# Fitting a nanobody to the helix and strands of a UPF0033 domain

A surface that mixes greasy side chains, charges and exposed backbone poses a chemical problem: a binder must cover the nonpolar patches while giving partners to the polar groups it buries. Here the target is a UPF0033 domain-containing protein from Sulfolobaceae, and the binder is a nanobody that reaches it through three loops, CDR1, CDR2 and CDR3.

Target sequence: MKIVVDLIGLCCSVPQMIVYSKLKKMKDTDLLEIIVEKNSSQDRDVINVIQHFNVYVETEFLDDKVIYRVRKMT

Starting nanobody: QVQLQESGGGLVQAGGSLRLSCAASGRTFSIFRMGWFRKAPGKEREFVAAIRWGNGRTYYADSVKGRFAFSRDNAKNTVYLQMNSLKPEDTAVYYCVASHHLNRPPSSEDGYDYWGQGTQVTVSS

Folding the sequences together gives this model.
């Protein structure tokens, strides 16, 4: 139930639409691993989407990427 | 890479009020939670309050519930702790905290990545 959402190279509103759809359909046992370009507009947009859901989040910072590991609150 | 600056501490009489402020700078768009802890002499550091950034939900330690109110400014990146009906037992250094995570209880010190320098609150009889 690990779902990898690699957004690297995607632009405009596509990353936030994908993340919203995945979060909306998320099951209690799912782990969403969301990969974004660090400090990019997609990073900011994805965070804004995540903030609207009642979820657990772990953040991993890499050199050029950020990984948000999201689990549903039960 | 978040920096936290507390302000608003000081000396106040018992029964009085004080408002603490905490301004965040740096990579603030990915803060998920902010909070306050306090350290009194001879005691372990204890949780005071937290606010979940996205929805504004607040959490309070039982010892301050009903007396303290945690809020955030719509101008963003700043939170406030309104402390009313202060008691000598509230005397402590108050630390602002922030996290890029929501994976620990709001009362857990381990759940916060960034800590301010602290601001002294002293409540006299």
């Amino acid at each position: 139930m690990k779902i990898v959402v690699d957004l690297i190279g995607l632009c405009c509103s596509v990353p936030q639409m994908i993340v919203y759809s995945k979060l909306k359909k998320m099951k209690d046992t799912d782990l969403l691993e969301i990969i974004v370009e660090k400090n990019s507009s997609q990073d900011r947009d994805v965070i804004n989407v995540i903030q609207h859901f009642n979820v657990y989040v772990e953040t991993e910072f890499l050199d050029d990427k950020v990984i948000y590991r999201v689990r549903k609150m039960t | 890479q978040v920096q936290l600056q507390e302000s608003g501490g000081g000396l106040v009489q018992a029964g009085g009020s004080l408002r603490l402020s905490c301004a965040a700078s740096g990579r603030t768009f990915s803060i998920f939670r902010m909070g306050w802890f306090r350290k009194a002499p001879g005691k372990e550091r204890e949780f005071v309050a937290a606010i979940r950034w996205g929805n504004g939900r607040t959490y309070y330690a039982d010892s301050v519930k009903g007396r303290f109110a945690f809020s955030r400014d719509n101008a963003k990146n700043t939170v406030y702790l309104q402390m009313n009906s202060l008691k000598p037992e509230d005397t402590a250094v108050y630390y602002c905290v922030a996290s890029h995570h929501l994976n620990r209880p709001p009362s857990s010190e381990d759940g916060y990545d960034y800590w301010g320098q602290g601001t002294q609150v002293t409540v006299s009889s």

All structures and binding effects described here are computed, not measured. Residues are numbered sequentially along each chain, without an antibody numbering scheme, and belong to the binder unless assigned to the target. Each round modifies the working design, the best so far, and is compared with it.

## CDR1 and the target helix

Round 1 makes the substitution Ser30Gly in CDR1, where serine rests against the target's helical Ile47. If the binder takes on Ser30Gly, its engagement with the target will likely be enhanced, so this becomes the working design. Glycine only grazes target Ile47, and Gly54 loses a backbone hydrogen bond to target Gln51. These contacts do not explain the gain.

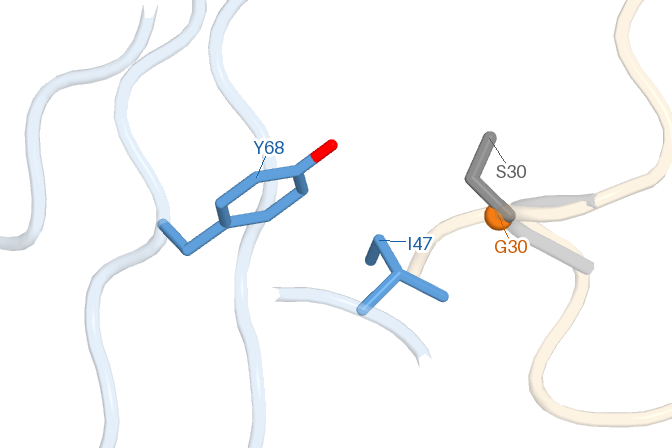
Ser30Gly near target Ile47 and Tyr68, with the close-ups showing old side chains in gray, new ones in orange and target residues in blue. The close-ups each come from a single predicted structure, whose polar contacts are dashed; the description keeps to bonds found in a majority of the models.

Round 2 combines Phe29Trp+Gly30Arg+His100Met. Phe29 lies against target Asp43, Arg44 and Ile47, and Gly30 makes little contact. His100, in CDR3, touches target Phe61 and hydrogen-bonds through its backbone to target Thr59. The short version: likely better binding, and all three are carried forward.

Trp29 extends its packing to target Asn39, while Met100 keeps the histidine's contacts. Arg30 forms a salt bridge with target Asp43, hydrogen-bonds to target Asn39 and Tyr68, and lies against target Ile47 and Phe61, largely taking over from Arg27. Arginine plausibly suits this mixed patch because it carries a charged tip on a nonpolar stem, but no substitution is isolated here.

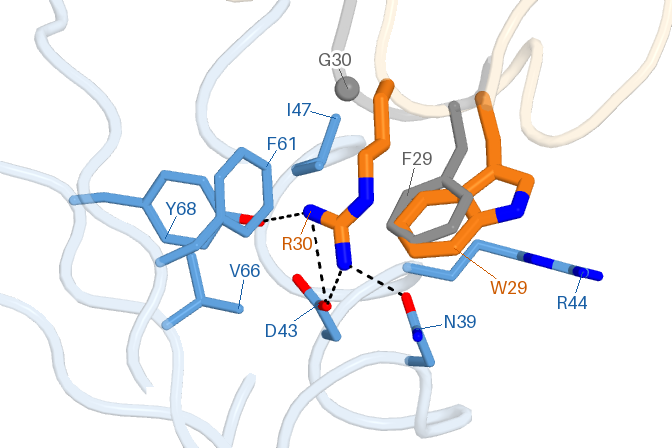
Phe29Trp and Gly30Arg among target Asn39, Asp43, Arg44, Ile47, Phe61 and Tyr68.

Round 3 tries Arg30His, replacing the salt-bridge partner of target Asp43. The variant is predicted to bind far less strongly than the working design and is set aside. It cannot be placed reliably on the target. Histidine, shorter and mostly neutral, probably cannot reproduce the arginine's network.

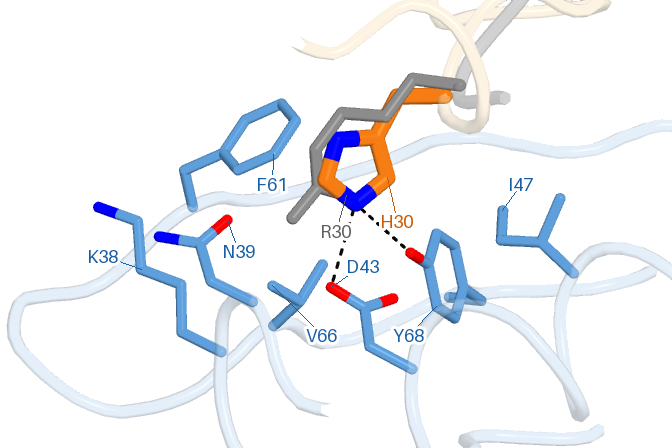
Arg30His near target Asn39, Asp43, Phe61 and Tyr68.

## CDR2, CDR3 and the stretch beyond the helix

Round 4 introduces Arg52Phe in CDR2. The arginine hydrogen-bonds to Asn54 and the backbone of Phe53, both in a target loop. The variant shows sharply reduced predicted binding and is dropped. Phe52 finds no lasting contact, presumably because its ring has no hydrogen-bond donors to offer this polar loop.

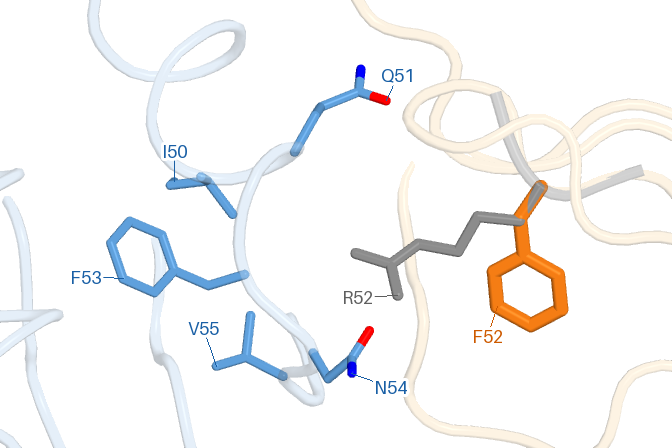
Arg52Phe beside target Phe53, Asn54 and Val55.

Round 5 tests Leu102Trp in CDR3, where leucine pairs backbone to backbone with Val57 in a target strand. The substitution is worth a look because it is expected to impair binding despite adding contacts, and Leu102 stays. Tryptophan keeps the pairing and touches target Tyr56 and Met73, but Arg52 trades target Asn54 for the backbone of target Val55. The bulky ring may disturb its surroundings.

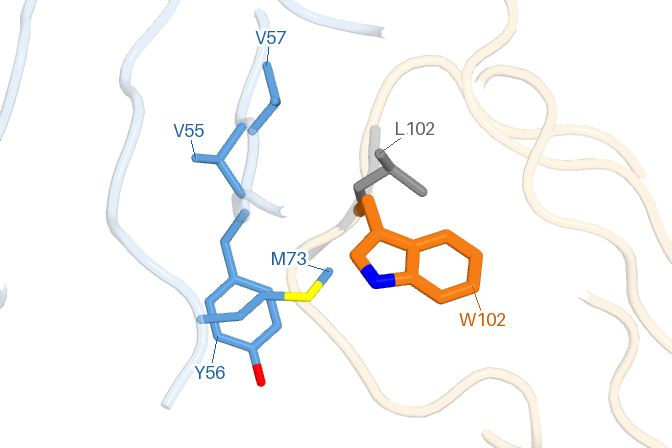
Leu102Trp beside target Tyr56, Val57 and Met73.

Round 6 makes Trp53Asn, at a CDR2 position that only brushes target Gln51. This substitution has a roughly neutral influence on predicted binding, so the working design stands. Asparagine makes the same glancing contact, suggesting that the large ring contributes little.

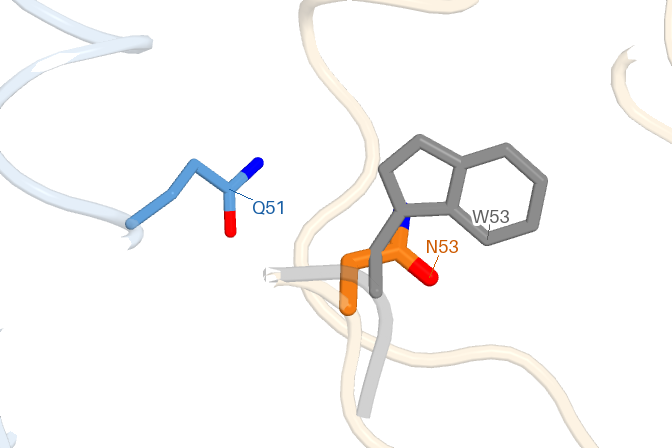
Trp53Asn near target Gln51.

Round 7 pairs Arg52Ser+Leu102Asp, altering the residues bonded to the target's Asn54 loop and Val57 backbone. If the binder takes on both, its engagement will likely be severely impaired, and neither is kept. Ser52 loses steady contact, although Asn55 picks up target Asn54. Asp102 retains the backbone pairing. Serine's short reach or a charge beside a nonpolar strand could be responsible.

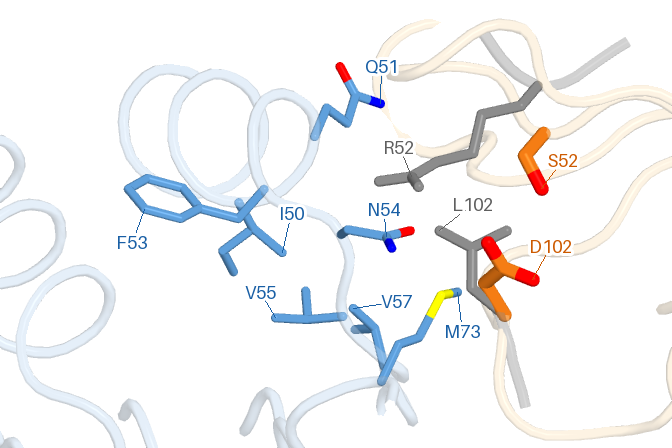
Arg52Ser+Leu102Asp near target Phe53, Asn54, Val57 and Met73.

## The helix face and its neighboring loop

Round 8 tries Trp29Tyr, where tryptophan covers target Asn39, Asp43, Arg44 and Ile47. In short, binding is likely worse, and Trp29 remains. Tyrosine reaches only target Arg44 and Ile47, and Phe32 loses its contact with that isoleucine. A single ring seems too small to cover this face as fully.

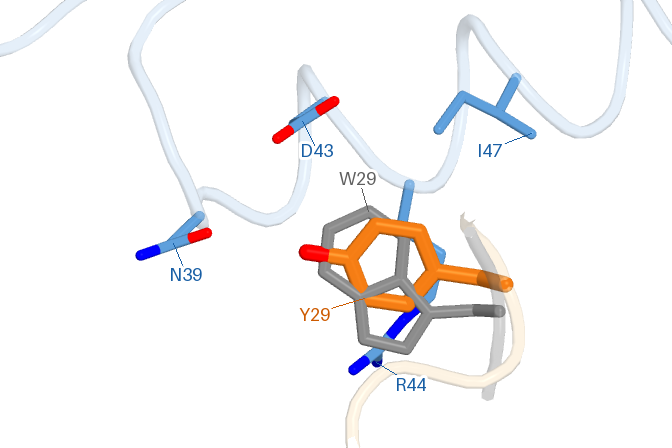
Trp29Tyr against target Asn39, Asp43, Arg44 and Ile47.

Round 9 combines Arg30Thr+Ile31Pro+Arg52Tyr. The arginines engage target Asp43 and Asn54 respectively, and the Ile31 backbone hydrogen-bonds to target Gln51. The variant is predicted to bind much less strongly and is discarded. No dependable pose emerges, so the cause cannot be assigned. Both arginine tips are gone, and proline also restricts the backbone and removes its amide hydrogen.

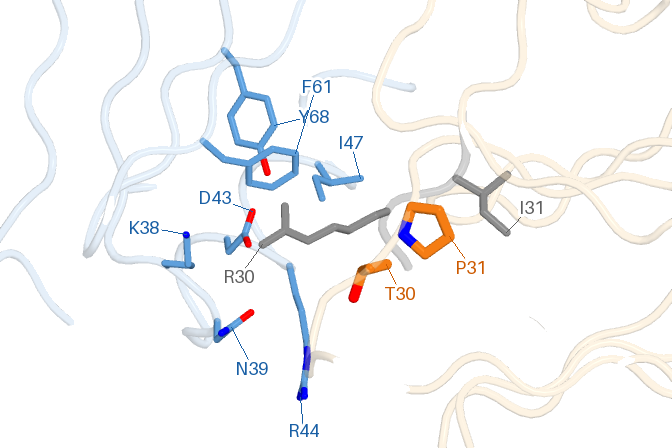
Arg30Thr and Ile31Pro near target Asn39, Asp43, Ile47 and Tyr68.

Round 10 makes Arg52Leu alone, replacing the donor to target Phe53 and Asn54. The variant shows reduced computed binding, though the loss is smaller than with phenylalanine, and Arg52 stays. Leucine just grazes target Met73, Asn55 bonds to target Asn54, and Trp29 loses target Asn39. A nonpolar side chain again appears a poor replacement for arginine's hydrogen bonds.

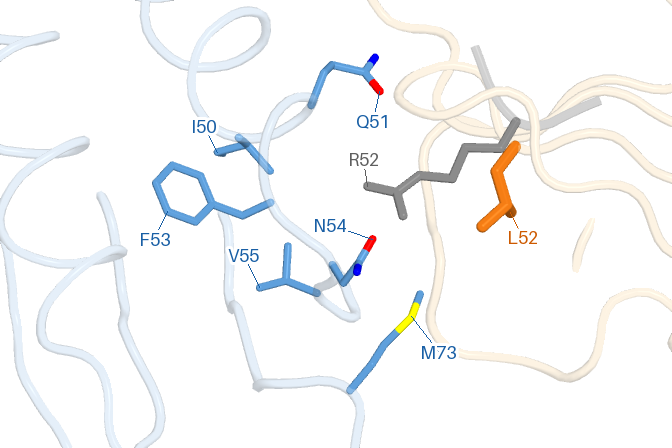
Arg52Leu near target Phe53, Asn54 and Met73.

## CDR3 along the target strand

Round 11 tests Met100Ile. Methionine touches target Phe61 and bonds through its backbone to target Thr59. The substitution deserves attention because it is predicted to improve binding, and it joins the working design. Isoleucine keeps both interactions and also packs against target Thr59. Branching close to the backbone probably puts nonpolar bulk where this strand can use it.

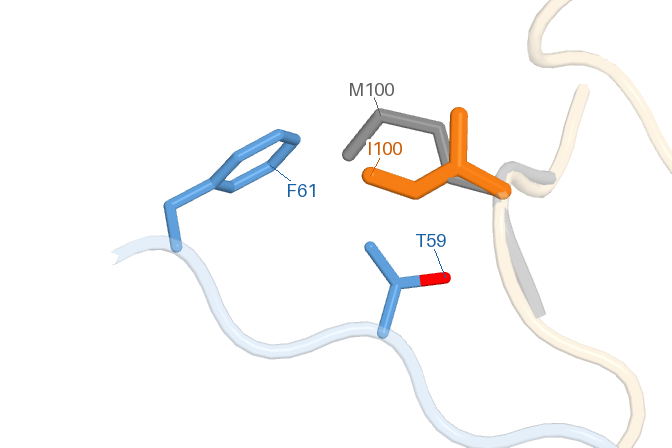
Met100Ile against target Thr59 and Phe61.

Round 12 combines Arg52Asn+Leu102Arg+Asn103Arg. Arg52 holds the target's Asn54 loop, Leu102 now lies against target Tyr56 and Val57, and Asn103 grazes target Val57 and Glu58. Together the substitutions disfavor binding in the prediction and are not adopted.

Asn52 makes no persistent contact. Arg102 reaches the backbone of target Gln51 and Phe53 but gives up packing on target Tyr56 and Val57, while Arg103 forms a salt bridge with target Glu58. The new polar contacts apparently fail to repay the losses.

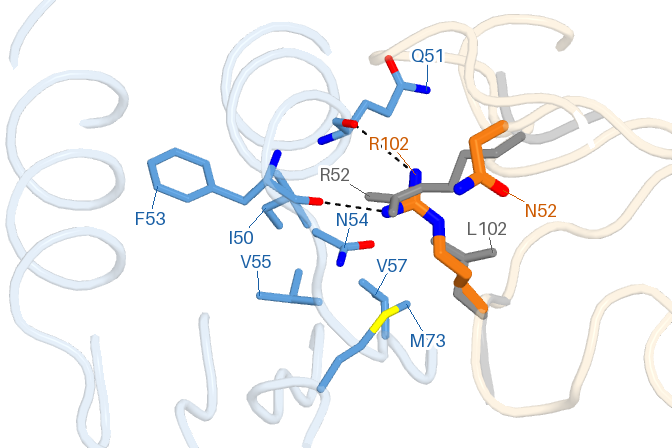
Arg52Asn and Leu102Arg near target Gln51, Phe53, Asn54, Val57 and Met73.

Round 13 tries Leu102Val+Asn103Arg, at the same positions facing target Tyr56, Val57 and Glu58. If the binder takes on this pair, its engagement will likely be enhanced, and both enter the working design. Valine preserves the leucine's packing and backbone pairing, Arg103 forms the salt bridge to target Glu58, and Arg52 gains a bond to the backbone of target Val55. Charge complementarity and valine's preference for extended backbones could both help, but their shares are unknown.

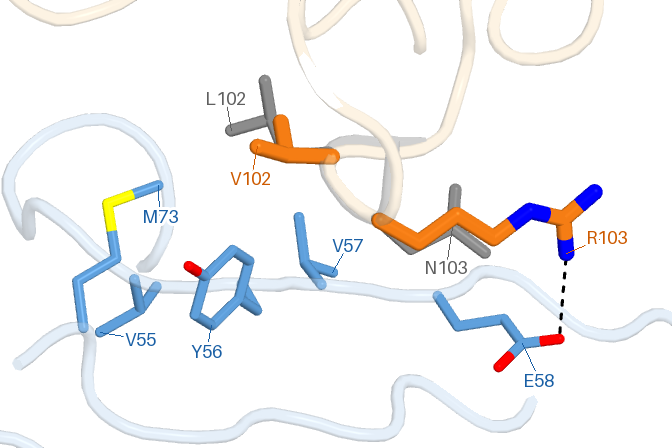
Leu102Val+Asn103Arg along target Tyr56, Val57 and Glu58.

## CDR1 and its partners across the site

Round 14 pairs Arg30Ser+Val102Ile. Arg30 holds the network around target Asp43, and Val102 sits against target Tyr56 and Val57. The short version: likely much worse binding, so the pair is rejected. Ile102 keeps the valine's contacts, whereas Ser30 has no stable partner, which points to position 30 as the likelier cause. Arg27 returns to target Asp43, Phe61 and Tyr68, apparently without making up the loss.

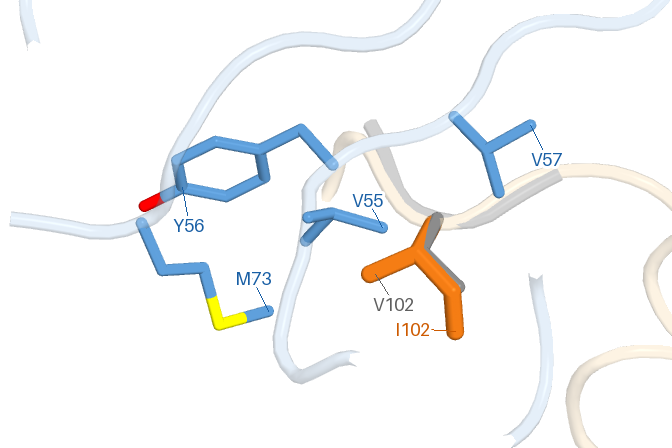
Val102Ile beside target Tyr56, Val57 and Met73.

Round 15 makes Trp29Gln, replacing the ring spread across the target helix. The variant is expected to bind far less strongly and is not kept. Glutamine only skims target Arg44 and Ile47, while Arg30 loses target Ile47 and Arg52 loses target Asn54. Together with the tyrosine result, this suggests that a broad aromatic surface helps seat the whole binder.

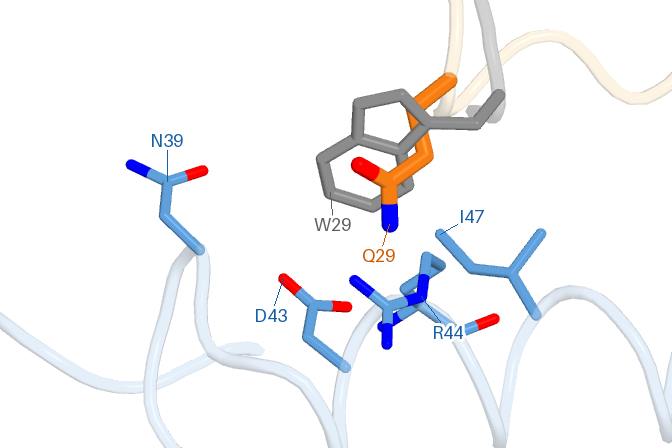
Trp29Gln near target Asn39, Asp43, Arg44 and Ile47.

Round 16 tests Arg27Asn, where arginine touches and hydrogen-bonds to target Asn39. The variant shows essentially unchanged predicted binding, and the working design keeps Arg27. Asn27 has no regular partner, so this contact seems dispensable while Arg30 engages target Asp43.

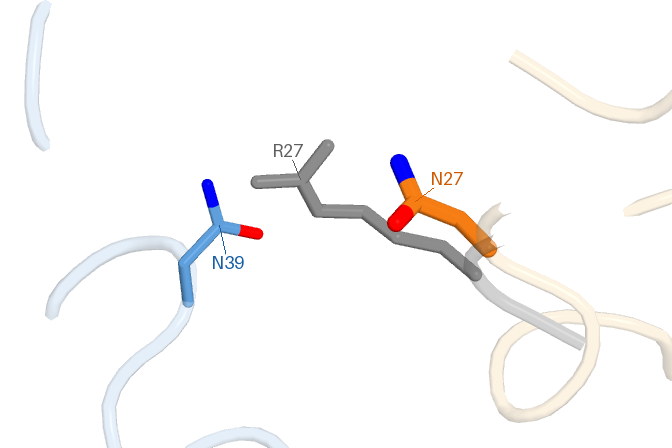
Arg27Asn near target Asn39.

Round 17 tries Phe32Leu. The ring nestles among target Ile47, Ile50, Gln51 and Val57, between helix and strand. This modest substitution is instructive because it is predicted to impair binding severely, and Phe32 stays. Leucine loses both target isoleucines, Val102 loses its strand packing, and the Arg103 salt bridge breaks. The ring probably fills a space that leucine cannot, and helps position CDR3.

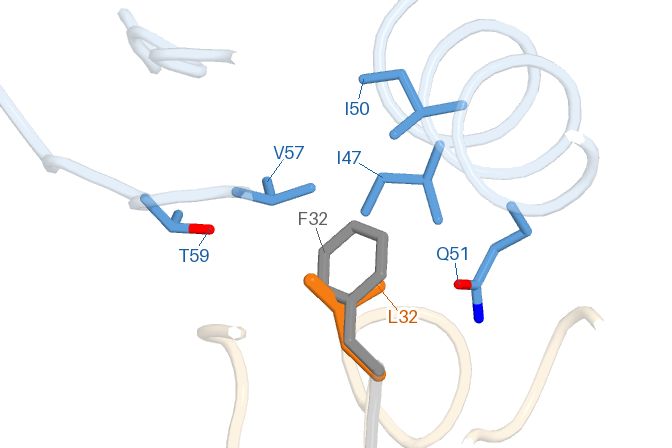
Phe32Leu among target Ile47, Ile50, Gln51 and Val57.

Round 18 combines Arg52Leu+Ile100Arg+Arg103Asp, at residues facing the target's Asn54 loop, Thr59 and Phe61, and Glu58 respectively. The combination strongly disfavors predicted binding and is dropped. Leu52 makes only glancing contacts, Arg100 loses the packing on target Thr59, and Asp103 puts a negative charge beside target Glu58. Arg52Leu was already unfavorable alone, and charge repulsion plausibly adds to the cost.

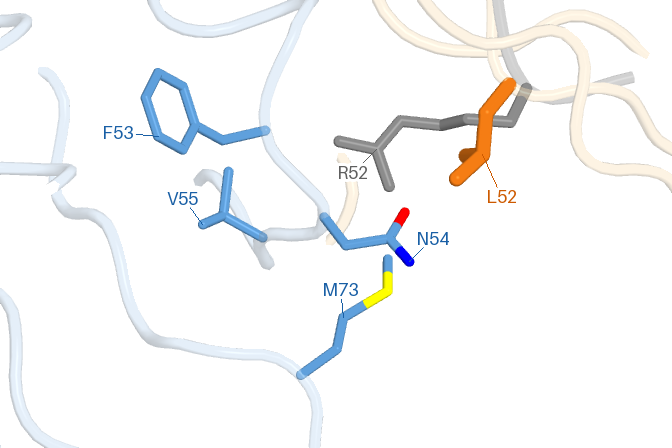
Arg52Leu near target Phe53, Asn54, Val55 and Met73.

Round 19 makes Arg30Ser+Ile31His+Arg57Lys. Arg30 engages target Asp43, the Ile31 backbone bonds to target Gln51, and Arg57 in CDR2 has no consistent contact. If the binder takes on these three, its engagement will likely be greatly impaired, so the working design stands. The variant has no trustworthy pose. Losing Arg30 fits the earlier results, though the other substitutions may contribute.

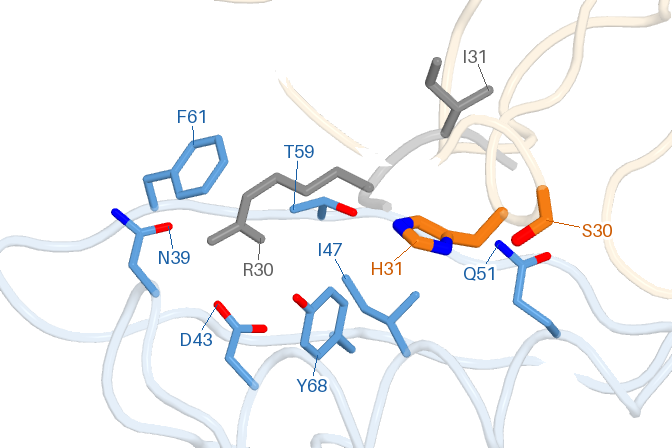
Arg30Ser and Ile31His, with the variant laid onto the earlier design's pose, near target Asp43, Ile47, Gln51 and Tyr68.

## What the site asks of a binder

The best design is that of round 13, which differs from the start by Phe29Trp+Ser30Arg+His100Ile+Leu102Val+Asn103Arg. Its interface is modelled with confidence, and its predicted binding is far better than that of the starting nanobody.

Final nanobody: QVQLQESGGGLVQAGGSLRLSCAASGRTWRIFRMGWFRKAPGKEREFVAAIRWGNGRTYYADSVKGRFAFSRDNAKNTVYLQMNSLKPEDTAVYYCVASIHVRRPPSSEDGYDYWGQGTQVTVSS

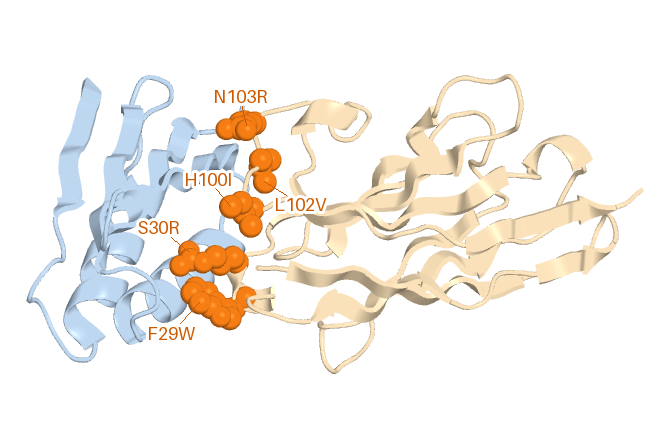
The whole final complex, with the target in pale blue, the binder in pale orange and the side chains that differ from the start as orange spheres.

On the helix side, the predictions favor tryptophan at 29 across target Asp43, Arg44 and Ile47, arginine at 30 reaching target Asn39, Asp43 and Tyr68, and phenylalanine at 32 between helix and strand. At 52 they favor arginine, a long hydrogen-bond donor for the target's Phe53 to Val55 stretch.

Along the strand, they favor keeping the backbone bonds to target Val57 and Thr59, with isoleucine at 100 and a compact nonpolar residue at 102. Valine there is supported only in combination with Arg103, which faces target Glu58. Positions 27 and 53 each tolerate asparagine.

The predictions argue against smaller side chains at 29 or 32, replacing Arg30 or Arg52, tryptophan at 102 and, less directly, a negative charge beside target Glu58.